The target is an acyl carrier protein, a small protein that carries growing acyl chains during fatty acid synthesis.

Target sequence: MSRHQEIFKLVEGLIKDHKGSEYEVTLDLDLRKDLEVDSVDLMEYIIYLEEAYQIDIPDKDIDAMATVGDMVDYVLKKTSK

The site is mostly helical, spanning L10 to H18 and V40 to A52, and extends into the loop from I55 to P58. It mixes hydrophobic residues (L14, M43, I47, Y48) with acidic ones (D17, E44, E50, E51, D56).

The binder is an antibody Fv, with starting sequence: VH: QVQLVQSGAEVKKPGSSVKVSCKASGGDLYNALISWVRQAPGQGLEWMGWIYAKGGRKNYAQKFQGRVIITADESSNTAYMELNSLKSEDTAVYYCAKREPPIPDEEVEFPGLPLKIWGQGTMVTVSS VL: DIVLTQTPLSLPVSLGDQASISCRSSQSLLSSNGNNNLHWYLQKPGQSPKLLIYKASNRASGVPDRFSGSGSGTDFTLKISRVEAEDLGVYFCSQKQIGSPATFGAGTKLELK

Predicted starting complex, target first:
């Protein structure tokens, strides 16, 4: 499984754990409009990602993430070394 | 191994405030999610809130919103929970606790990770 | 909030007995990866809670194999195959899902007859 696919599976799992196992997750899913999560809920996702991948995600970068795909691409970039 | 050591027992009057400290050793508290949980005598456990000090992230249980302030100080590696406008029903043991971080190289564990490391508890008695 | 209902609230036993404690959740705790977000703690008198079982069936480090967890969705069970004196205390189930507060069962006191 590619690293992109692995990260997507983790993010998909977070969303399904929150919204239900039947919730459809795609890369173009809007984190705020489609998920309808508030800023505190999004922070729980971010904290999980920071802990799991041992990365920092500053608030300005969180504010710039619009979709699940943006989130996956961000983690992929920050863990590329 | 991470250990959480809390401040000592306190006796308070109704209407006053209490601030309980939780000092981490053997690990960095600033990069950890610290939860606060209380237990009234003979009762179950009640979640109060959490702090993730990196980025100033925190969340409070609705019951305590407006009365609880959870903070952390990186230089002293210490988290704090302040509860204001104390009532007799706030008499409880107050715990700080932390989950174990997920490990990406094993099967990914989702955010339902349990509180694994607990402080020893701080008894707060509110009496008139 | 997710309500966890434990039964029984008091469980008198003799040493060497098998013990069984139930926890029922008001909502499914089953995640998309097949894990259940249900955990068990033991609190001995005068001590903080100690994690026994996480994700319904996984023993925490240092927990003897006489402890086992099972169940899925809304119904969960903790079993102790042979009760020892150090097992006495109060057992709590607990859950946490993203975006929701953590909640705890009321506890089951395991005590000698």
């Amino acid at each position: 499984m590619s690293r992109h696919q692995e990260i997507f599976k983790l993010v998909e799992g977070l969303i399904k754990d929150h919204k239900g196992s039947e919730y459809e997750v795609t890369l173009d899913l809007d984190l705020r409009k489609d998920l309808e999560v508030d800023s505190v809920d999004l922070m729980e996702y971010i904290i999980y990602l920071e802990e799991a991948y041992q990365i920092d995600i500053p608030d300005k970068d969180i504010d710039a993430m619009a979709t699940v795909g943006d989130m996956v691409d961000y983690v992929l970039k920050k863990t590329s070394k | 191994q991470v250990q959480l050591v809390q401040s000592g027992a306190e006796v308070k009057k109704p209407g006053s405030s209490v601030k309980v400290s939780c000092k981490a050793s053997g690990g960095d508290l600033y990069n950890a999610l610290i939860s606060w949980v209380r237990q009234a005598p003979g009762q179950g456990l009640e979640w109060m809130g959490w702090i993730y000090a990196k980025g100033g992230r925190k969340n409070y249980a609705q019951k305590f919103q407006g009365r609880v302030i959870i903070t952390a100080d990186e230089s002293s590696n210490t988290a704090y929970m302040e509860l204001n406008s104390l009532k007799s029903e706030d008499t409880a043991v107050y715990y700080c606790a932390k989950r174990e971080p997920p490990i990406p190289d094993e099967e990914v564990e989702f955010p339902g990770l349990p509180l694994k490391i607990w402080g020893q508890g701080t008894m707060v008695t509110v009496s008139s | 909030d997710i309500v966890l209902t434990q039964t029984p609230l008091s469980l008198p036993v003799s040493l060497g007995d098998q013990a069984s404690i139930s926890c029922r959740s008001s909502q499914s705790l089953l995640s998309s990866n097949g894990n259940n977000n249900l955990h068990w703690y033991l609190q001995k008198p005068g001590q903080s809670p100690k994690l026994l079982i996480y994700k319904a069936s996984n023993r925490a480090s240092g927990v003897p194999d006489r402890f086992s967890g099972s169940g899925s969705g809304t119904d969960f069970t903790l079993k102790i195959s042979r009760v020892e004196a150090e097992d006495l205390g109060v057992y709590f189930c607990s859950q946490k899902q993203i975006g929701s507060p953590a909640t705890f069962g009321a506890g089951t006191k395991l005590e000698l007859k």

Numbering is sequential along each chain. Antibody residues are labelled VH or VL, and unlabelled residues belong to the target. All structures and effects on binding described here are computed, not measured. Each mutant is built on and compared with the reference, the best design so far.

## VH L33I / VL S31N

VH L33 packs against I47, and VL S31 grazes D17. Predicted affinity falls. VH I33 still meets I47 and VL N31 now rests on D17, so the contacts offer no clear explanation.

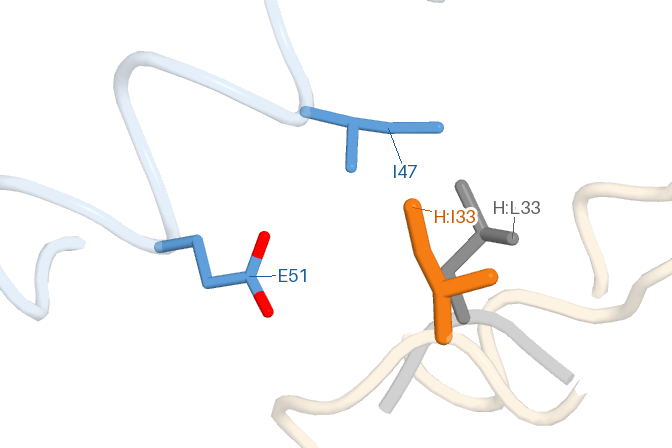
VH L33I near I47 and E51, with the old side chain gray, the new one orange and target residues blue. The close-ups each come from a single predicted structure, whose polar contacts are dashed; some don't hold up in repeat predictions, and the text doesn't count them.

## VH P101G/L113V

In CDR-H3, VH P101 lightly touches E51, and VH L113 brushes Y48. The pair is expected to reduce affinity. Neither smaller residue holds a steady contact, although VL S32 gains hydrogen bonds to D17. Exchanging proline for glycine may also loosen the loop.

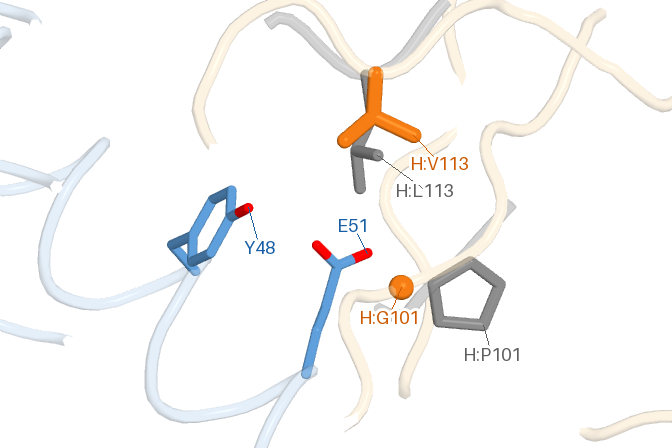
VH P101G/L113V with Y48 and E51.

## VH G55K/P101Q

VH G55, in CDR-H2, makes only glancing contact with D59, as VH P101 does with E51. Predicted affinity rises, and this mutant becomes the reference. VH K55 packs on M43 and E50, forms salt bridges with E50 and D56, and hydrogen-bonds to the I57 backbone, taking over some contacts from VH R57. VH Q101 bonds to the E51 backbone and packs on Q54. A cation suits this acidic patch, but either mutation could contribute.

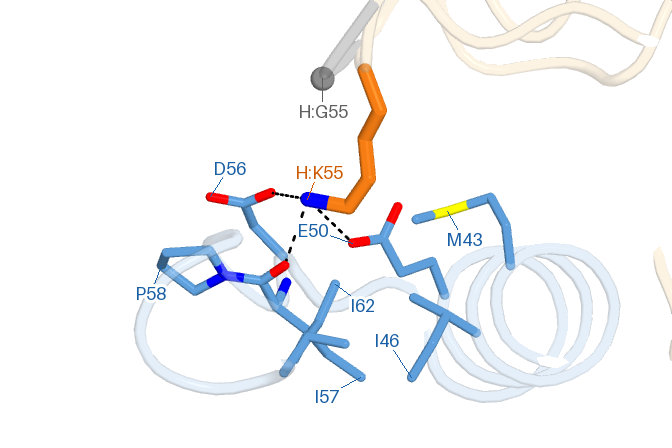
VH G55K with M43, E50, D56 and I57.

## VH P102A/F110H

VH P102 lies against Y48, E51 and A52, and VH F110 against G13. Here predicted affinity falls. VH A102 loses E51, while VH H110 hydrogen-bonds to D17 and packs on Y48. VL I98 loses its own D17 contacts, so the histidine may merely displace an existing partner.

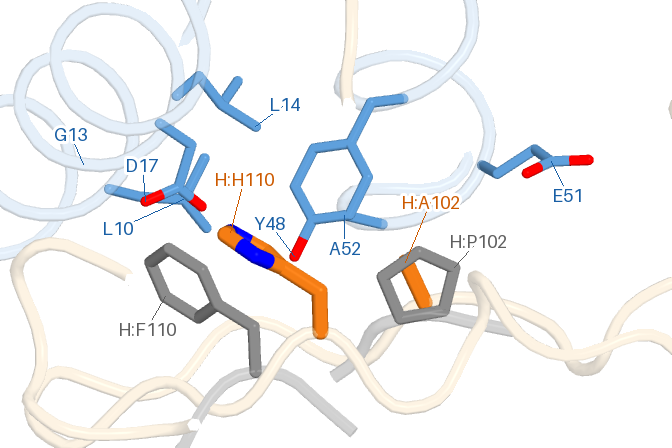
VH P102A/F110H with G13, D17, Y48, E51 and A52.

## VH K55L/P104L

VH K55 bridges E50 and D56, while VH P104 covers A52 and Y53. Replacing both with leucine is expected to reduce affinity. VH L104 keeps the proline's partners, but VH L55 retains only packing on E50. The lost salt bridges and I57 backbone bond are the likely cause.

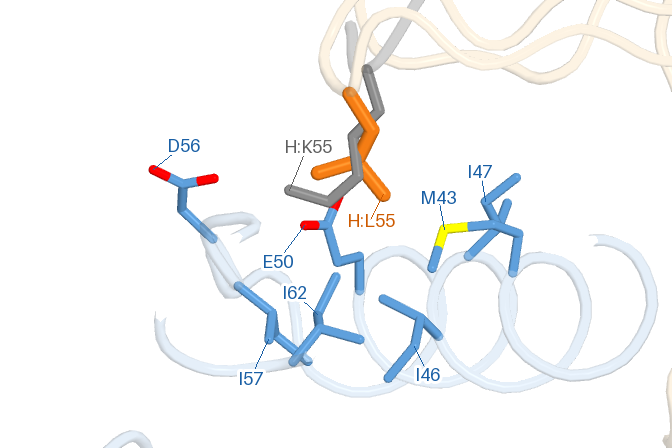
VH K55L with M43, E50, D56 and I57.

## VH L33F / VL S32T

VH L33 sits on I47, and VL S32 on K16. Predicted affinity falls sharply. VL T32 keeps K16, but VH F33 only skims E44 and I47. VH Y52 loses its hydrogen bond to E50, and VH K54 its salt bridges to E50 and D56. The larger ring may disturb CDR-H2, though the threonine cannot be excluded.

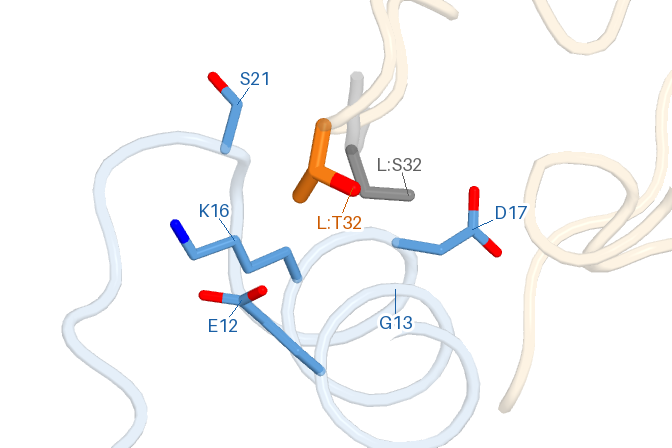
VL S32T with G13, K16, D17 and S21.

## VH R57S/R99E

VH R57 packs on M43 and pairs with D59, and VH R99 pairs with E51. The mutant is expected to have reduced affinity. VH S57 keeps M43 and VH E99 hydrogen-bonds to Y48, but both salt bridges disappear. Placing a carboxylate near E51 is probably unfavorable.

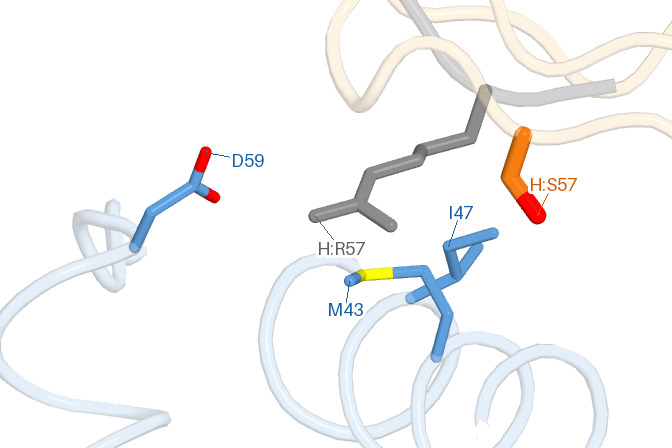
VH R57S with M43, I47 and D59.

## VH Y52L/P102Q

VH Y52 packs on I47 and hydrogen-bonds to E50, while VH P102 contacts Y48, E51 and A52. Predicted affinity is essentially unchanged, and the reference stays. Neither new residue engages the target steadily. The pose shifts and VH K54 loses its salt bridges, but VH R57 regains I47, E50 and the I57 backbone, perhaps compensating.

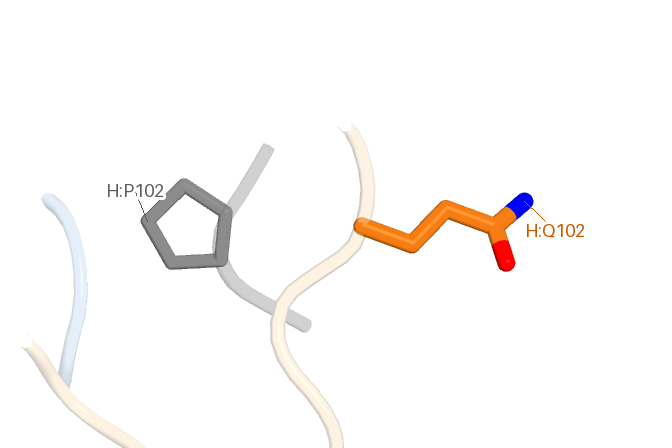
VH P102Q, with the old binder laid onto the new pose and no target residue close enough to draw.

## VL L30E/I98R

VL L30 grazes S21. VL I98, in CDR-L3, packs among L14, D17, H18, E44 and Y45, and its backbone bonds to D17. A large fall in predicted affinity follows. VL E30 makes no steady contact, and VL R98 keeps only E44 and Y45. This partly hydrophobic niche probably suits a compact nonpolar residue better than a long cation.

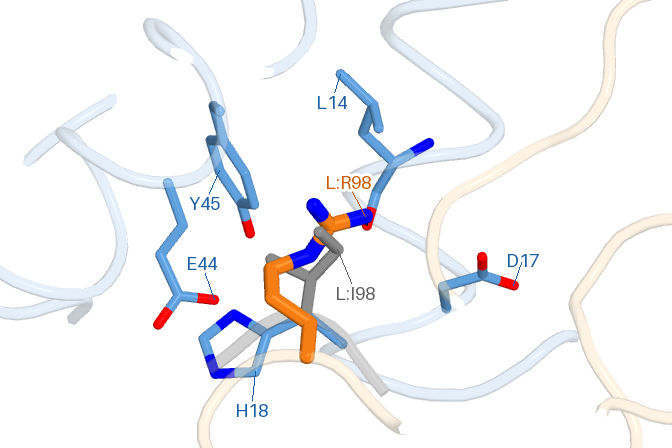
VL I98R with L14, D17, H18, E44 and Y45.

## VH R99K / VL Q97N

VH R99 forms a salt bridge with E51, and VL Q97 lightly touches D17. These conservative mutations are expected to reduce affinity. VH K99 loses E51, VL N97 only brushes D17 and E44, and the pose shifts. Charge alone seems insufficient at VH 99, where arginine's reach and hydrogen-bonding geometry may matter.

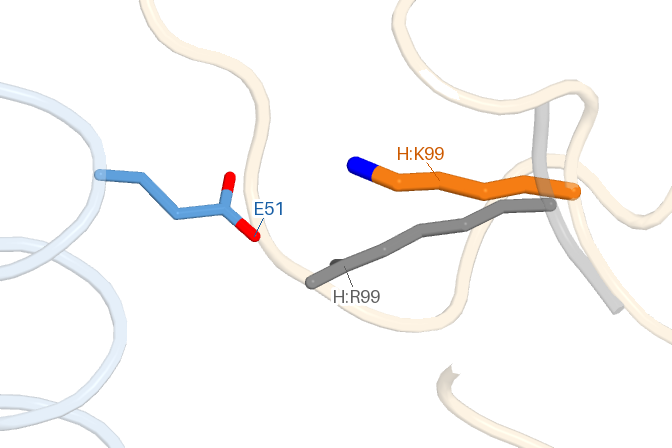
VH R99K and E51, with the old binder laid onto the new pose.

## VH Y52R/K54S

VH Y52 contacts I47 and E50, while VH K54 bridges E50 and D56 and bonds to the I55 backbone. Predicted affinity falls. VH R52 pairs with both acids and VH S54 hydrogen-bonds to D56, but VH K55 loses its salt bridges. The arginine appears to compete for partners already engaged.

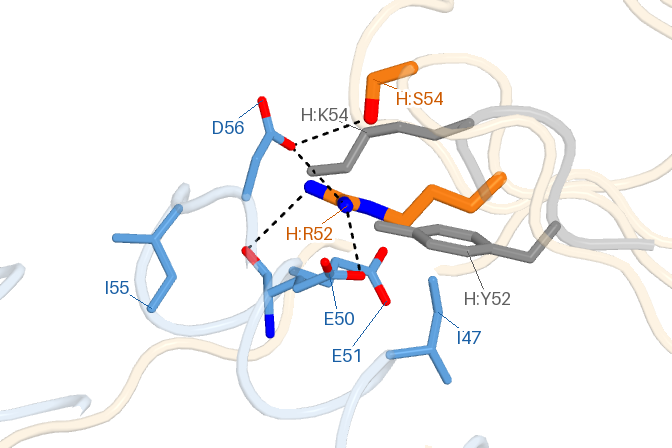
VH Y52R/K54S with I47, E50, I55 and D56.

## VH Y52R / VL S32T

VH Y52, which contacts I47 and E50, is now mutated together with VL S32, which rests on K16. The combination is expected to reduce affinity greatly. VL T32 adds G13 and a backbone bond to D17. In a shifted pose, VH R52 pairs with E50 but loses I47, and VH K54 loses E50. Cations may again be competing, although VL S32T also accompanied an earlier steep predicted fall.

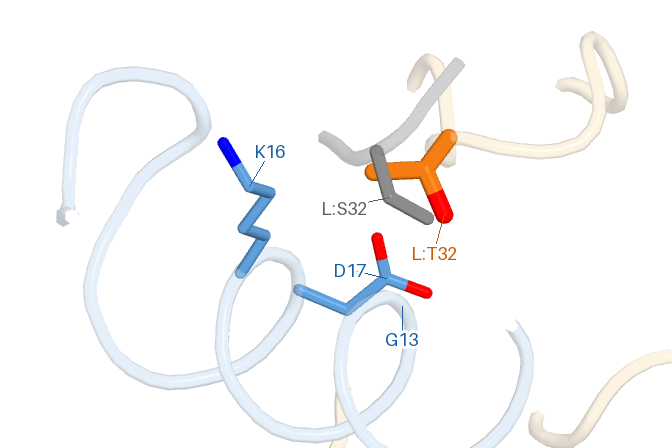
VL S32T with G13, K16 and D17.

## VH L113G / VL N37L

VH L113 packs on Y48, and VL N37 hydrogen-bonds to D17. Predicted affinity falls when both are replaced. Neither new residue makes steady contact, and VL I98 also loses D17. Glycine cannot cover the tyrosine and leucine cannot bond to the aspartate, so either loss could be responsible.

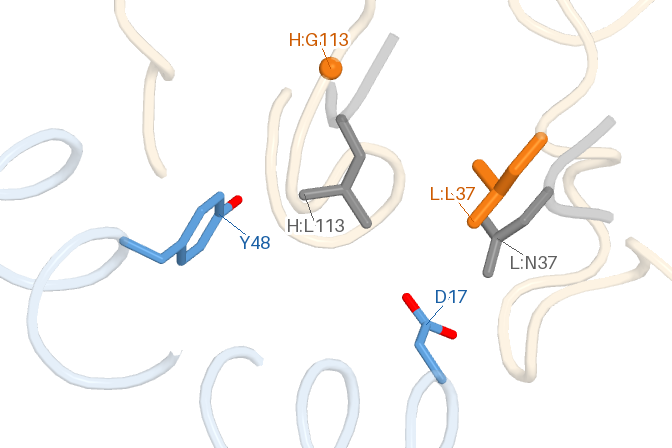
VH L113G / VL N37L with Y48 and D17.

## VH N31K / VL Q97R

VH N31 and VL Q97 make marginal contact with E51 and D17, respectively. The pair is expected to enhance affinity and becomes the reference. VH K31 has no steady partner, VL R97 only grazes D17, and VL N37 loses its bond there. Direct contacts explain little, but the added positive charge may attract the acidic surface from a distance.

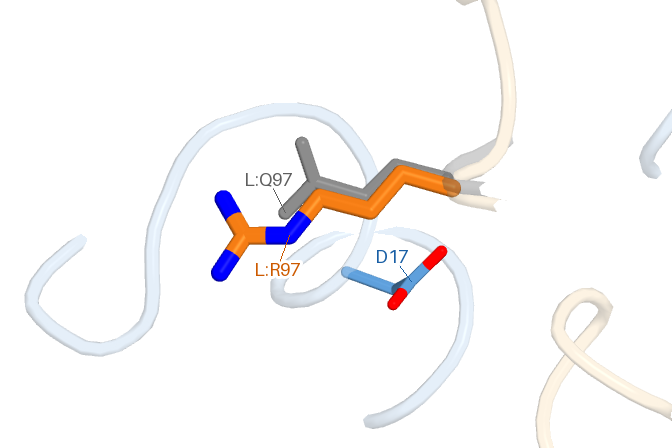
VL Q97R with D17.

## VH R57V/P102A

VH R57 now packs only on M43, and VH P102 still meets Y48, E51 and A52. Predicted affinity rises, making this the reference. VH V57 covers both V40 and M43, a nonpolar patch suited to valine. VH A102 packs on E51 and bonds to it through the backbone, possibly using the amide hydrogen that proline lacks. VH R99 gains Y48. Since VH P102A accompanied a predicted fall alongside VH F110H, its own contribution is uncertain.

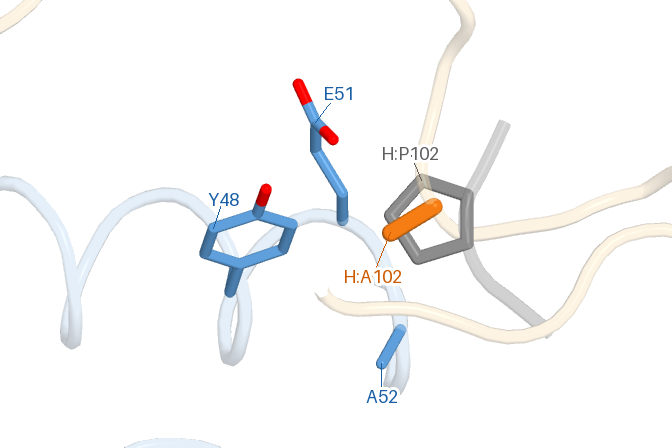
VH P102A with Y48, E51 and A52.

## VH L33T/P111F

VH L33 no longer has a steady contact, whereas VH P111 packs on L14, D17 and Y48. Predicted affinity barely changes, so neither mutation is kept. VH T33 hydrogen-bonds to E51 and VH F111 adds G13. These gains may be offset as VH W50 loses V40 and VH R99 its bond to Y48.

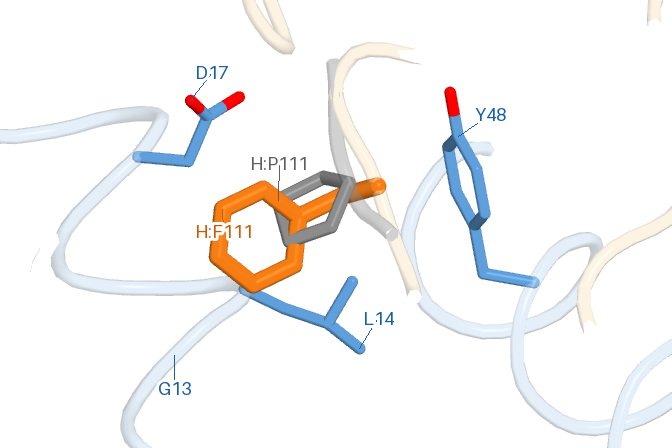
VH P111F with G13, L14, D17 and Y48.

## VH E109P/P111F

VH E109 has no steady partner, and VH P111 lies on L14, D17 and Y48. No appreciable effect on affinity is expected, and the reference stands. VH P109 picks up L10 and VH F111 again reaches G13, but VH F110 loses L10 and VH R99 loses Y48. The loop seems to trade one contact for another.

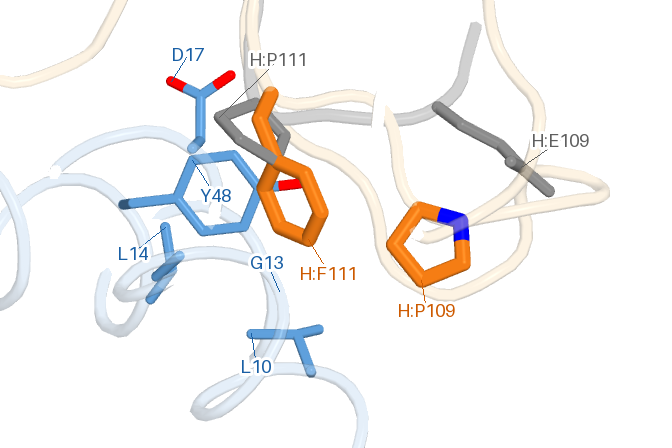
VH E109P/P111F with L10, G13, L14, D17 and Y48.

## VH K54G/K58R

VH K54 bridges E50 and D56, and VH K58 brushes V40. Predicted affinity holds level, leaving the reference in place. VH G54 makes no steady contact, and VH R58 still only brushes V40. The lost salt bridges may be dispensable because VH K55 engages the same acids.

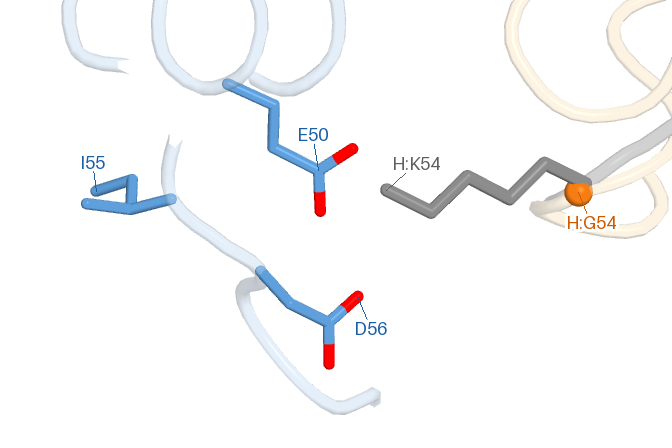
VH K54G with E50, I55 and D56.

## What the predictions favor

The best design carries VH N31K/G55K/R57V/P101Q/P102A and VL Q97R. Its modelled interface is confident, and its predicted affinity is far above that of the starting Fv.

Final sequence: VH: QVQLVQSGAEVKKPGSSVKVSCKASGGDLYKALISWVRQAPGQGLEWMGWIYAKKGVKNYAQKFQGRVIITADESSNTAYMELNSLKSEDTAVYYCAKREQAIPDEEVEFPGLPLKIWGQGTMVTVSS VL: DIVLTQTPLSLPVSLGDQASISCRSSQSLLSSNGNNNLHWYLQKPGQSPKLLIYKASNRASGVPDRFSGSGSGTDFTLKISRVEAEDLGVYFCSQKRIGSPATFGAGTKLELK

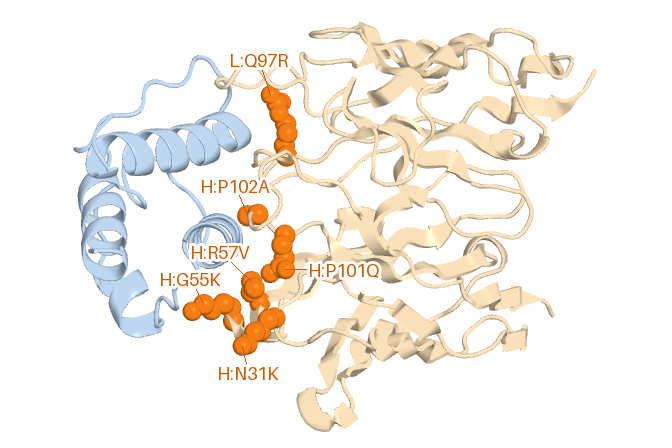
The final complex, with the target pale blue, the binder pale orange and side chains that differ from the start as orange spheres.

The predictions favor well-placed cations around a hydrophobic center, though paired mutations leave individual contributions uncertain. Lysine at VH 55 serves E50 and D56, arginine at VH 99 serves E51, and VL K96 pairs with E44. VH K54 appears replaceable, while extra positive charge at VH 31 and VL 97 is favored as a pair.

Nonpolar and aromatic side chains carry the rest. VH W50, Y52 and V57 together cover V40, M43 and I47. VH F110, P111 and L113 gather around Y48, and VL I98 fills the niche by L14, H18 and Y45. Alanine at VH 102 allows a backbone bond to E51.

The predictions caution against removing the charge at VH 55, replacing VH R99, shrinking VH L113, or adding a competing arginine at VH 52. The steepest predicted losses come with VL L30E/I98R and with VL S32T combined with either VH L33F or VH Y52R, so these combinations are best avoided.